The target is an L,D-transpeptidase from Catenulispora.

Target sequence: MSRSLVGLLRMATSISVLTASLLLPGSAFAAQAVGTVPGNTVPGSTGCPKHPAPVICVDLSHQRLWVQKNGKTGFPSVPIRSGRRGDATRTGWFHVFRRDEHHWSNEYSSPMPYSLFFSGGQAIHGVAEDLSRGPGSHGCVNIGVADARRLWAATTLGEAVYVWGRKPGT

Starting minibinder: QDDDDDPENTDDMSEEQQQAKILRMAKAYRGMSDAEKAVMREYVDSAEAAGKYSADFARRLRAKMNQ

A model of the two together, with the target as the first chain:
């Protein structure tokens, strides 16, 4: 009669141990410590909303761009040059509605490599020039060509864009 | 008249449209800084490589840019 010993293992099922894995306060602390800490090391980073999907964060006040997900920076902060006085880059929530790797602007007679359009004719795109020179763009978000190429590779159509602040001198 | 006189690809442009675009792009190029000119040359190379600009269009454009 092979049944008599099986009953003893019922207690060993210790199913209670599974639940007791103690919900670990430490686990909760680790989760809380990430991405929600005010005063992130990136200037202006607390101005970019925490979001479960990736967000292209555009800080006009500090002239920086990065990508974050759940408040954690994935694509590192890079310098930008945004719209000049009279041609301000629009603020608010947007999404990338068109990607054009080899865009030519007929209006401004210039190349816009790696264009990510987010608001009408305003796009994030590459330029080779020193971003600190001049008063600003005609409204687009200029970044270095190498950064634009990397951002292009790291982002997809429909990616959220959040733009806030005001470019100094506008 | 056709309102999208500026097709994305040169294969969809008339010769008249291509010539007009070459002249506008070359004029813009002459007014560029050296850094902007370098970006413009890379742009033409990449647009050709992607098939956006035909080899003939890109050759004619570069010739006009070098004048």
């Amino acid at each position: 009669m092979s049944r008599s010993l099986v009953g003893l293992l019922r207690m060993a099922t210790s199913i209670s141990v599974l639940t007791a894995s103690l919900l670990l306060p430490g686990s909760a602390f680790a989760a809380q410590a990430v991405g929600t800490v005010p005063g992130n090391t990136v200037p202006g980073s607390t101005g970019c909303p925490k979001h479960p999907a990736p967000v292209i964060c555009v800080d006009l006040s500090h002239q920086r761009l990065w990508v974050q997900k759940n408040g954690k920076t994935g694509f590192p902060s890079v310098p930008i040059r945004s719209g000049r006085r009279g041609d301000a880059t629009r603020t608010g929530w947007f999404h990338v509605f068109r990607r054009d790797e080899h865009h030519w602007s007929n209006e401004y007679s210039s190349p816009m490599p790696y264009s990510l359009f987010f608001s009408g004719g305003q796009a994030i795109h590459g330029v080779a020039e020193d971003l600190s020179r001049g008063p600003g763009s005609h409204g687009c978000v200029n970044i270095g060509v190498a950064d634009a190429r990397r951002l292009w590779a790291a982002t997809t159509l429909g990616e959220a864009v959040y733009v806030w602040g005001r470019k100094p001198g506008t | 008249q056709d309102d999208d006189d500026d097709p994305e690809n040169t294969d969809d442009m008339s010769e008249e449209q291509q010539q007009a675009k070459i002249l506008r792009m070359a004029k813009a190029y002459r007014g560029m800084s050296d850094a902007e000119k370098a970006v413009m040359r890379e742009y033409v190379d990449s647009a050709e490589a992607a098939g956006k600009y035909s080899a003939d269009f890109a050759r004619r454009l570069r010739a006009k840019m070098n004048q």

All structures and outcomes here are predictions from a modeled interface, not measurements.

## Variant 1

What happens when the binder's glutamate 36 changes to aspartate and lysine 52 to tyrosine?

Prediction: The pair is very harmful. Asp36, in helix 2, escapes the like charge of target Glu129. In the following loop, Tyr52 trades lysine's hydrogen bond to the target's His102 backbone for one to Glu101, and lies against both residues. The binder shifts, gaining contacts through its Glu8 but losing packing at target Ser109, Pro111 and Ala128, which may outweigh the gains. The starting design remains the current lead.

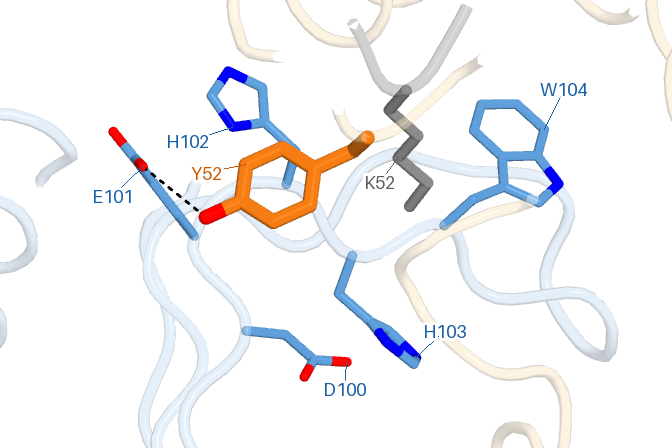
Lysine 52 to tyrosine near target Asp100 through Trp104, with the old side chain gray, the new one orange and target residues blue. Only one of the repeated predictions is pictured each time, with dashes for its possible hydrogen bonds; some don't hold up in repeat predictions, and the text doesn't count them.

## Variant 2

How does methionine 25 to histidine, in the binder's helix 1, fare?

Prediction: It is harmful. Both side chains rest against target Trp104, so the contacts alone do not explain the loss. Flexible, nonpolar methionine may fit the indole ring better than a polar imidazole does.

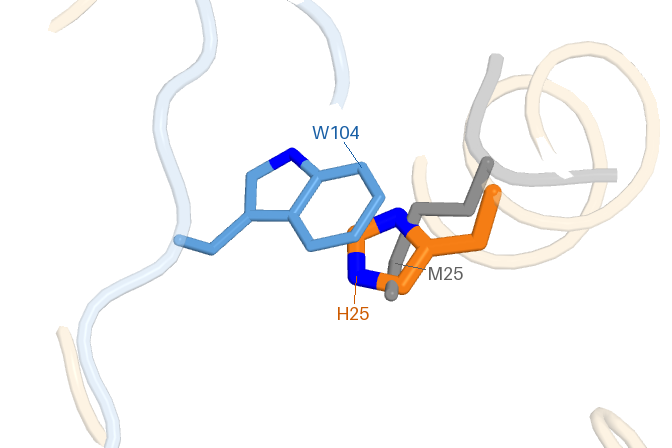
Methionine 25 to histidine beside target Trp104.

## Variant 3

What follows from changing the binder's arginine 24 to tyrosine and serine 46 to histidine?

Prediction: These substitutions are predicted to be very harmful. Arg24 only grazes target Asn106, while Ser46 hydrogen-bonds to target His102. The variant cannot be placed reliably on the target. A ring may not fit where the small serine sits, but either substitution could be responsible.

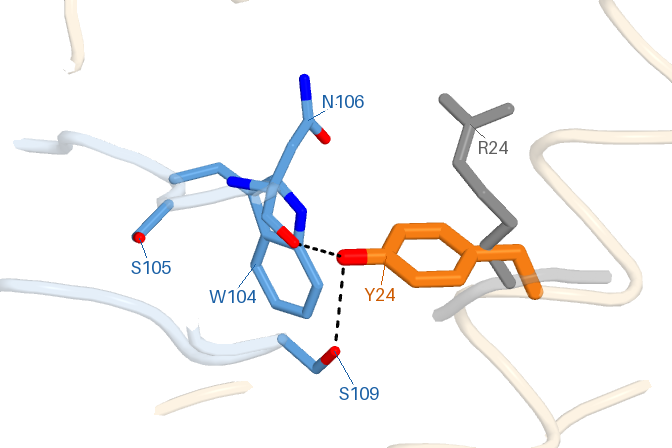
Arginine 24 to tyrosine with target Trp104, Ser105, Asn106 and Ser109.

## Variant 4

What is the effect of alanine 35 to isoleucine in the binder's helix 2?

Prediction: The effect is harmful. Alanine hardly reaches target Ala128, whereas isoleucine packs against it. The added contact does not explain the result, though a beta-branched residue generally suits a helix less well than alanine.

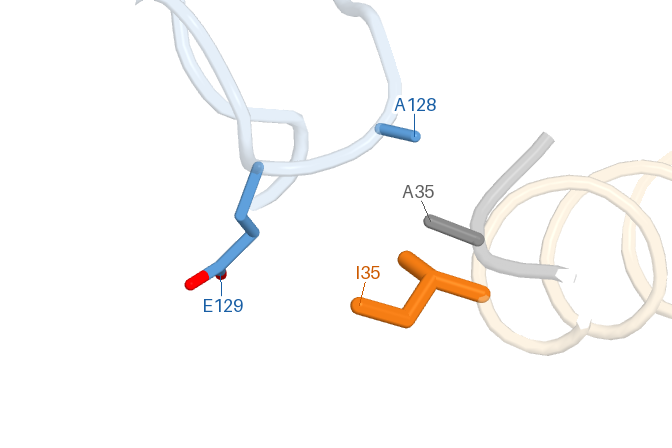
Alanine 35 to isoleucine near target Ala128 and Glu129.

## Variant 5

How does the binder respond to changing methionine 25 to leucine?

Prediction: This is strongly harmful. Methionine lies against target Trp104, but with leucine no dependable binding arrangement emerges. Since both histidine and leucine fall short, the position may need methionine's long, unbranched shape as well as its nonpolar character.

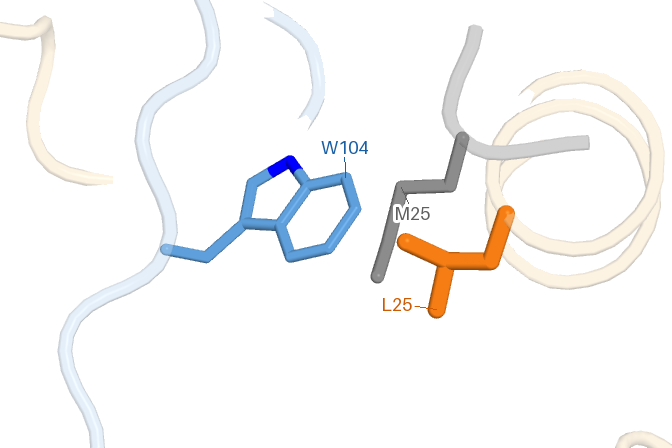
Methionine 25 to leucine beside target Trp104.

## Variant 6

What does alanine 47 to leucine do in the binder's helix 2?

Prediction: It is expected to be very harmful. Leucine turns a glancing contact with target His102 into packing, but binder Ser46 and Lys52 both lose their hydrogen bonds to that residue. The branched side chain plausibly displaces these polar partners.

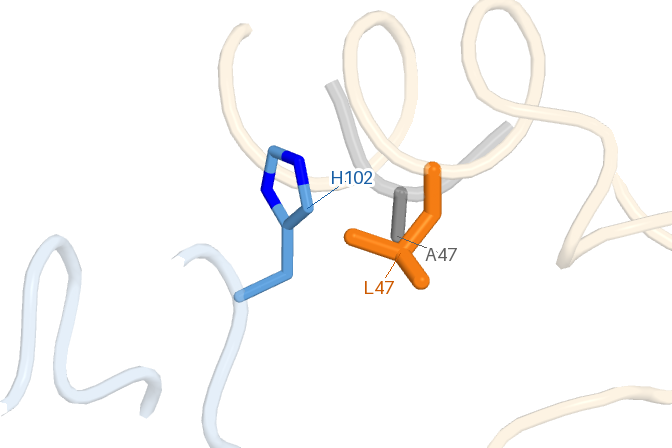
Alanine 47 to leucine next to target His102.

## Variant 7

What happens with methionine 40 to valine, also in the binder's helix 2?

Prediction: The substitution is helpful. Valine keeps methionine's contacts with target Trp104 and Pro111. Binder Val39 moves from target Ala128 to Pro111 and Pro113, and binder Ser46 settles against target His102. Binder Tyr43 gives up its Pro111 contact and its hydrogen bond to the His102 backbone. A shorter side chain may let the helix sit more snugly on the prolines. This variant becomes the current lead.

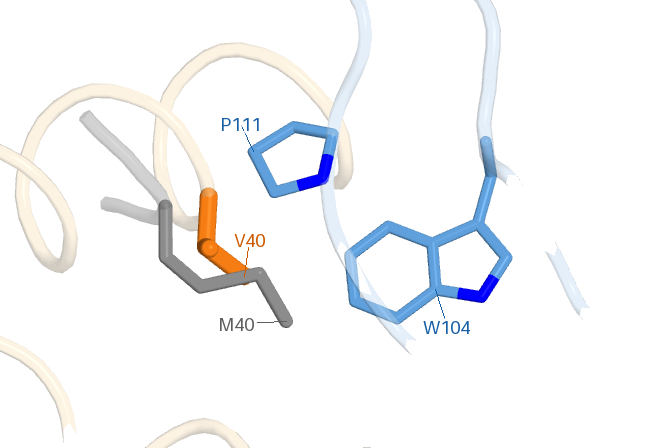
Methionine 40 to valine with target Trp104 and Pro111.

## Variant 8

With Val40 in place, what comes of changing the binder's methionine 25 to lysine and alanine 35 to leucine?

Prediction: Together they are very harmful. Met25 had lain against target Trp104 and Ala35 had brushed target Ala128; now the binder's placement is uncertain. Losing methionine's nonpolar fit is a plausible cause, but earlier substitutions were harmful at each position.

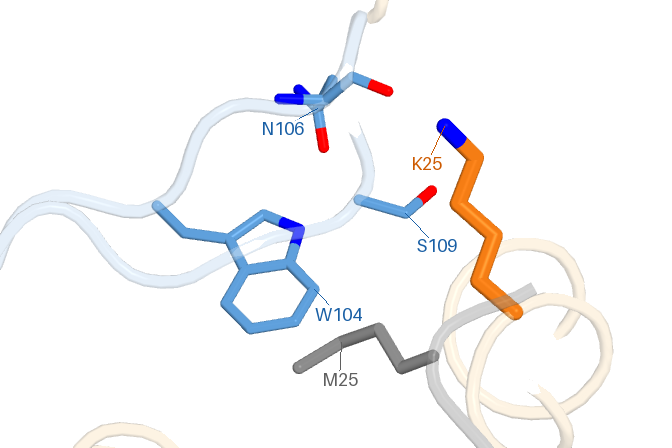
Methionine 25 to lysine, overlaid on the earlier design's pose, with target Trp104, Asn106 and Ser109.

## Variant 9

How do tyrosine 43 to methionine and alanine 47 to glutamate affect the binder?

Prediction: This helix 2 pair is predicted to be helpful. Met43 retains tyrosine's packing against target His102 and Trp104 but releases His103, and Glu47 reaches His102, where alanine had no stable contact. Binder Met32 joins Trp104 as Val40 leaves it. Flexible side chains may fit better around these two rings, although neither substitution is tested alone. Both join Val40 in the current lead.

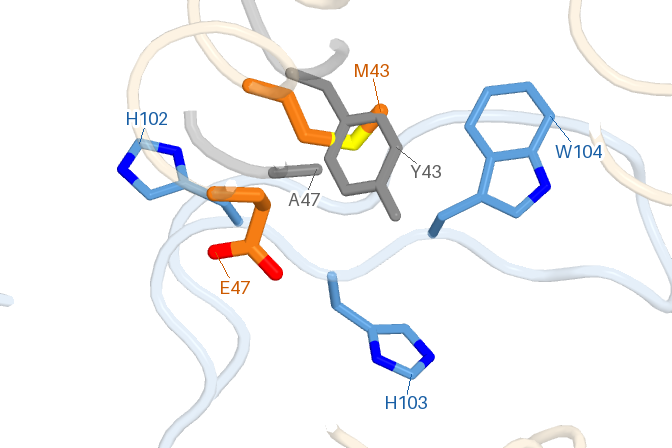
Tyrosine 43 to methionine and alanine 47 to glutamate with target His102, His103 and Trp104.

## Variant 10

What if the binder's aspartate 6 changes to methionine and alanine 28 to leucine?

Prediction: The combination is very harmful, and no reliable pose results. Methionine cannot reproduce the hydrogen bond from loop residue Asp6 to target Asn106. In helix 1, leucine may be too large for alanine's place against target Trp104 and Ser109. Their effects cannot be separated.

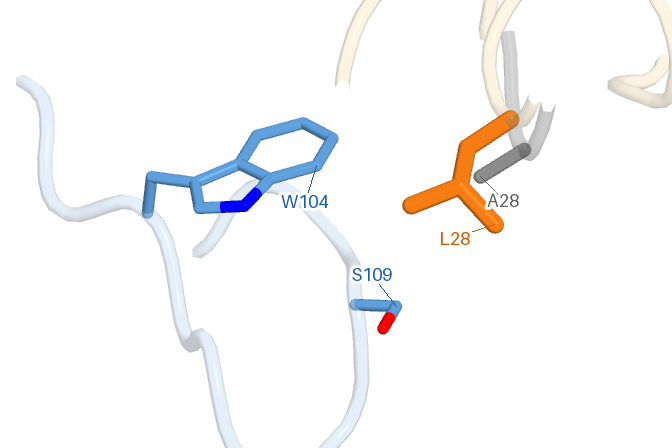
Alanine 28 to leucine near target Trp104 and Ser109.

## Variant 11

How does arginine 24 to tryptophan, in the binder's helix 1, compare with the current lead?

Prediction: It is strongly harmful. Either side chain only skims target Asn106, so the local contacts explain little. Binder Glu36 comes close to target Glu129 again, and removing a positive charge may also be unfavorable near the target's acidic Glu107.

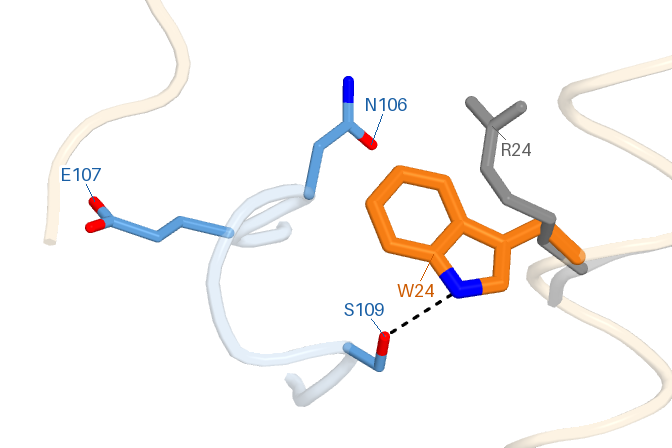
Arginine 24 to tryptophan with target Asn106, Glu107 and Ser109.

## Variant 12

What results from changing the binder's aspartate 2 to asparagine and glutamate 47 to alanine?

Prediction: The pair is harmless, with no clear gain. Loop residue 2 stays at the fringe of target Glu107, Gly120 and Gly121, and Ala47 still contacts target His102. Binder Lys21 loses a hydrogen bond to target Asn106, while helix 2 gains some packing and loses some. Glutamate thus seems dispensable at position 47, though the current lead keeps it.

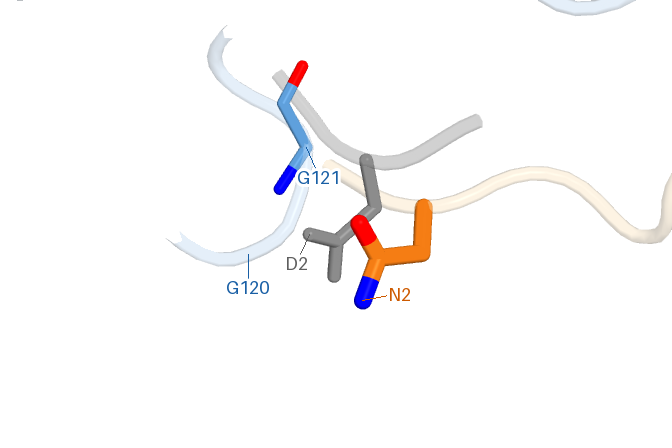
Aspartate 2 to asparagine near target Gly120 and Gly121.

## Variant 13

What does aspartate 2 to glutamate do in the binder's opening loop?

Prediction: It is essentially neutral. The longer acid brushes only Glu107 on the target, leaving the two glycines. A salt bridge appears between binder Glu42 and target Arg149 without evident benefit, and the current lead stands.

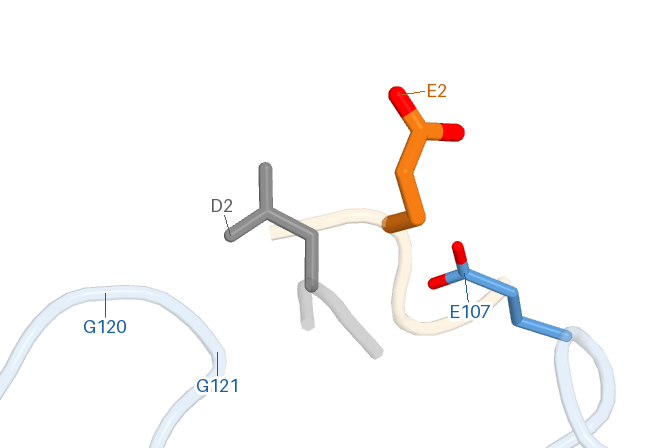
Aspartate 2 to glutamate with target Glu107, Gly120 and Gly121.

## Variant 14

How does the binder fare with lysine 21 to leucine and methionine 43 to tyrosine?

Prediction: These changes are expected to be very harmful. Leucine in helix 1 cannot make lysine's hydrogen bond to target Asn106, and binder Asp6 loses its bond there too. Tyr43 regains target His103 and binder Val40 returns to target Trp104, but binder Glu47 comes off target His102. The cost may come from the lost hydrogen bonds, the rearranged packing or both.

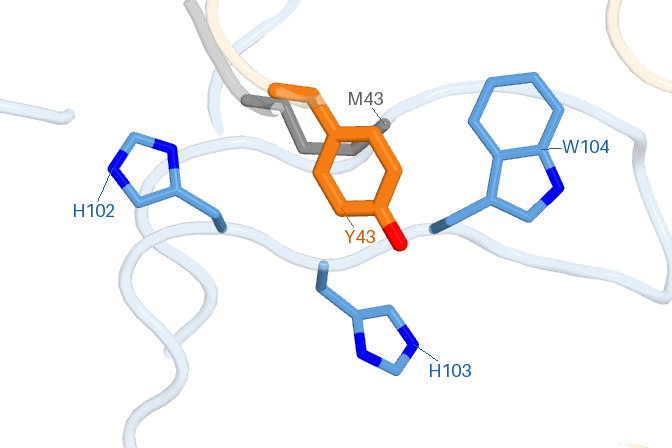
Methionine 43 to tyrosine with target His102, His103 and Trp104.

## Variant 15

What is the effect of serine 14 to threonine and alanine 49 to lysine in the binder?

Prediction: Together they are harmless. Neither loop position 14 nor helix 2 position 49 holds a lasting target contact before or after, which probably explains why so little changes. Neither substitution is kept.

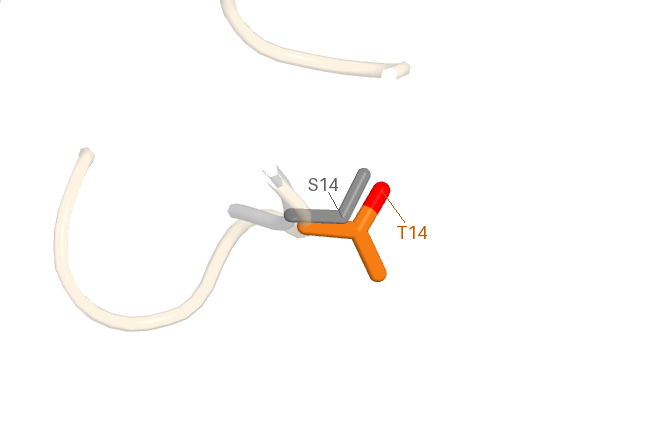
Serine 14 to threonine, with no target residue near enough to show.

## Variant 16

What happens when the binder's alanine 35 changes to lysine?

Prediction: The change is neutral and is not carried forward. Like alanine, lysine makes only slight contact with target Ala128. Its flexible, helix-friendly chain may be easier to accommodate than isoleucine was, suggesting that size alone is not the difficulty here.

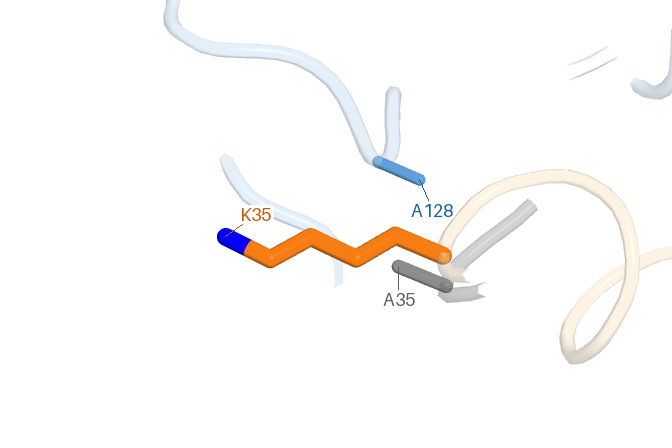
Alanine 35 to lysine near target Ala128.

## Variant 17

How does arginine 24 to lysine affect the binder?

Prediction: It is predicted to be harmless, and the current lead is unchanged. Lysine hydrogen-bonds to the backbone of target Asn106, which arginine only grazed, yet brings no clear gain. Set beside the harmful variants with aromatic residues here, this suggests that positive charge or flexibility matters.

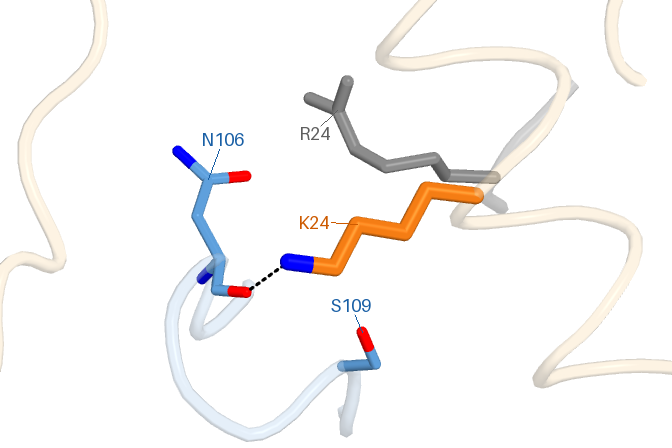
Arginine 24 to lysine with target Asn106 and Ser109.

## What the predictions favor

The best design is variant 9, carrying methionine 40 to valine, tyrosine 43 to methionine and alanine 47 to glutamate. Its predicted binding is far better than the starting design's, and its interface is modeled with confidence.

Final sequence: QDDDDDPENTDDMSEEQQQAKILRMAKAYRGMSDAEKAVVREMVDSEEAAGKYSADFARRLRAKMNQ

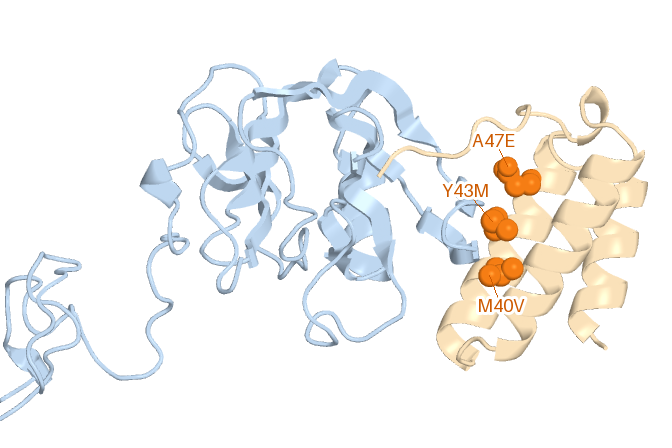
The final complex, with the target pale blue, the binder pale orange and side chains that differ from the start as orange spheres.

The predictions favor a binder that surrounds the target's His102, Trp104 and Pro111 with closely fitting side chains. Target Trp104 takes flexible, nonpolar methionines at binder positions 25, 32 and 43, plus a small alanine at 28. Compact valines at 39 and 40 cover target Pro111, with Val39 also reaching Pro113. Polar groups complete the interface: binder Ser46 hydrogen-bonds to target His102, and binder Asp4, Asp6 and Lys21 to target Asn106. Binder position 47 appears to accept glutamate or alanine, and position 24 arginine or lysine.

The predictions disfavor replacing the binder's Met25, or placing an aromatic ring at 24, isoleucine at 35 or leucine at 47. Variants that replace the hydrogen-bonding residues at 6, 21 or 46, or enlarge Ala28, also fare badly, although each carries a second substitution. Added packing alone is no assurance of a gain, especially when it costs existing hydrogen bonds.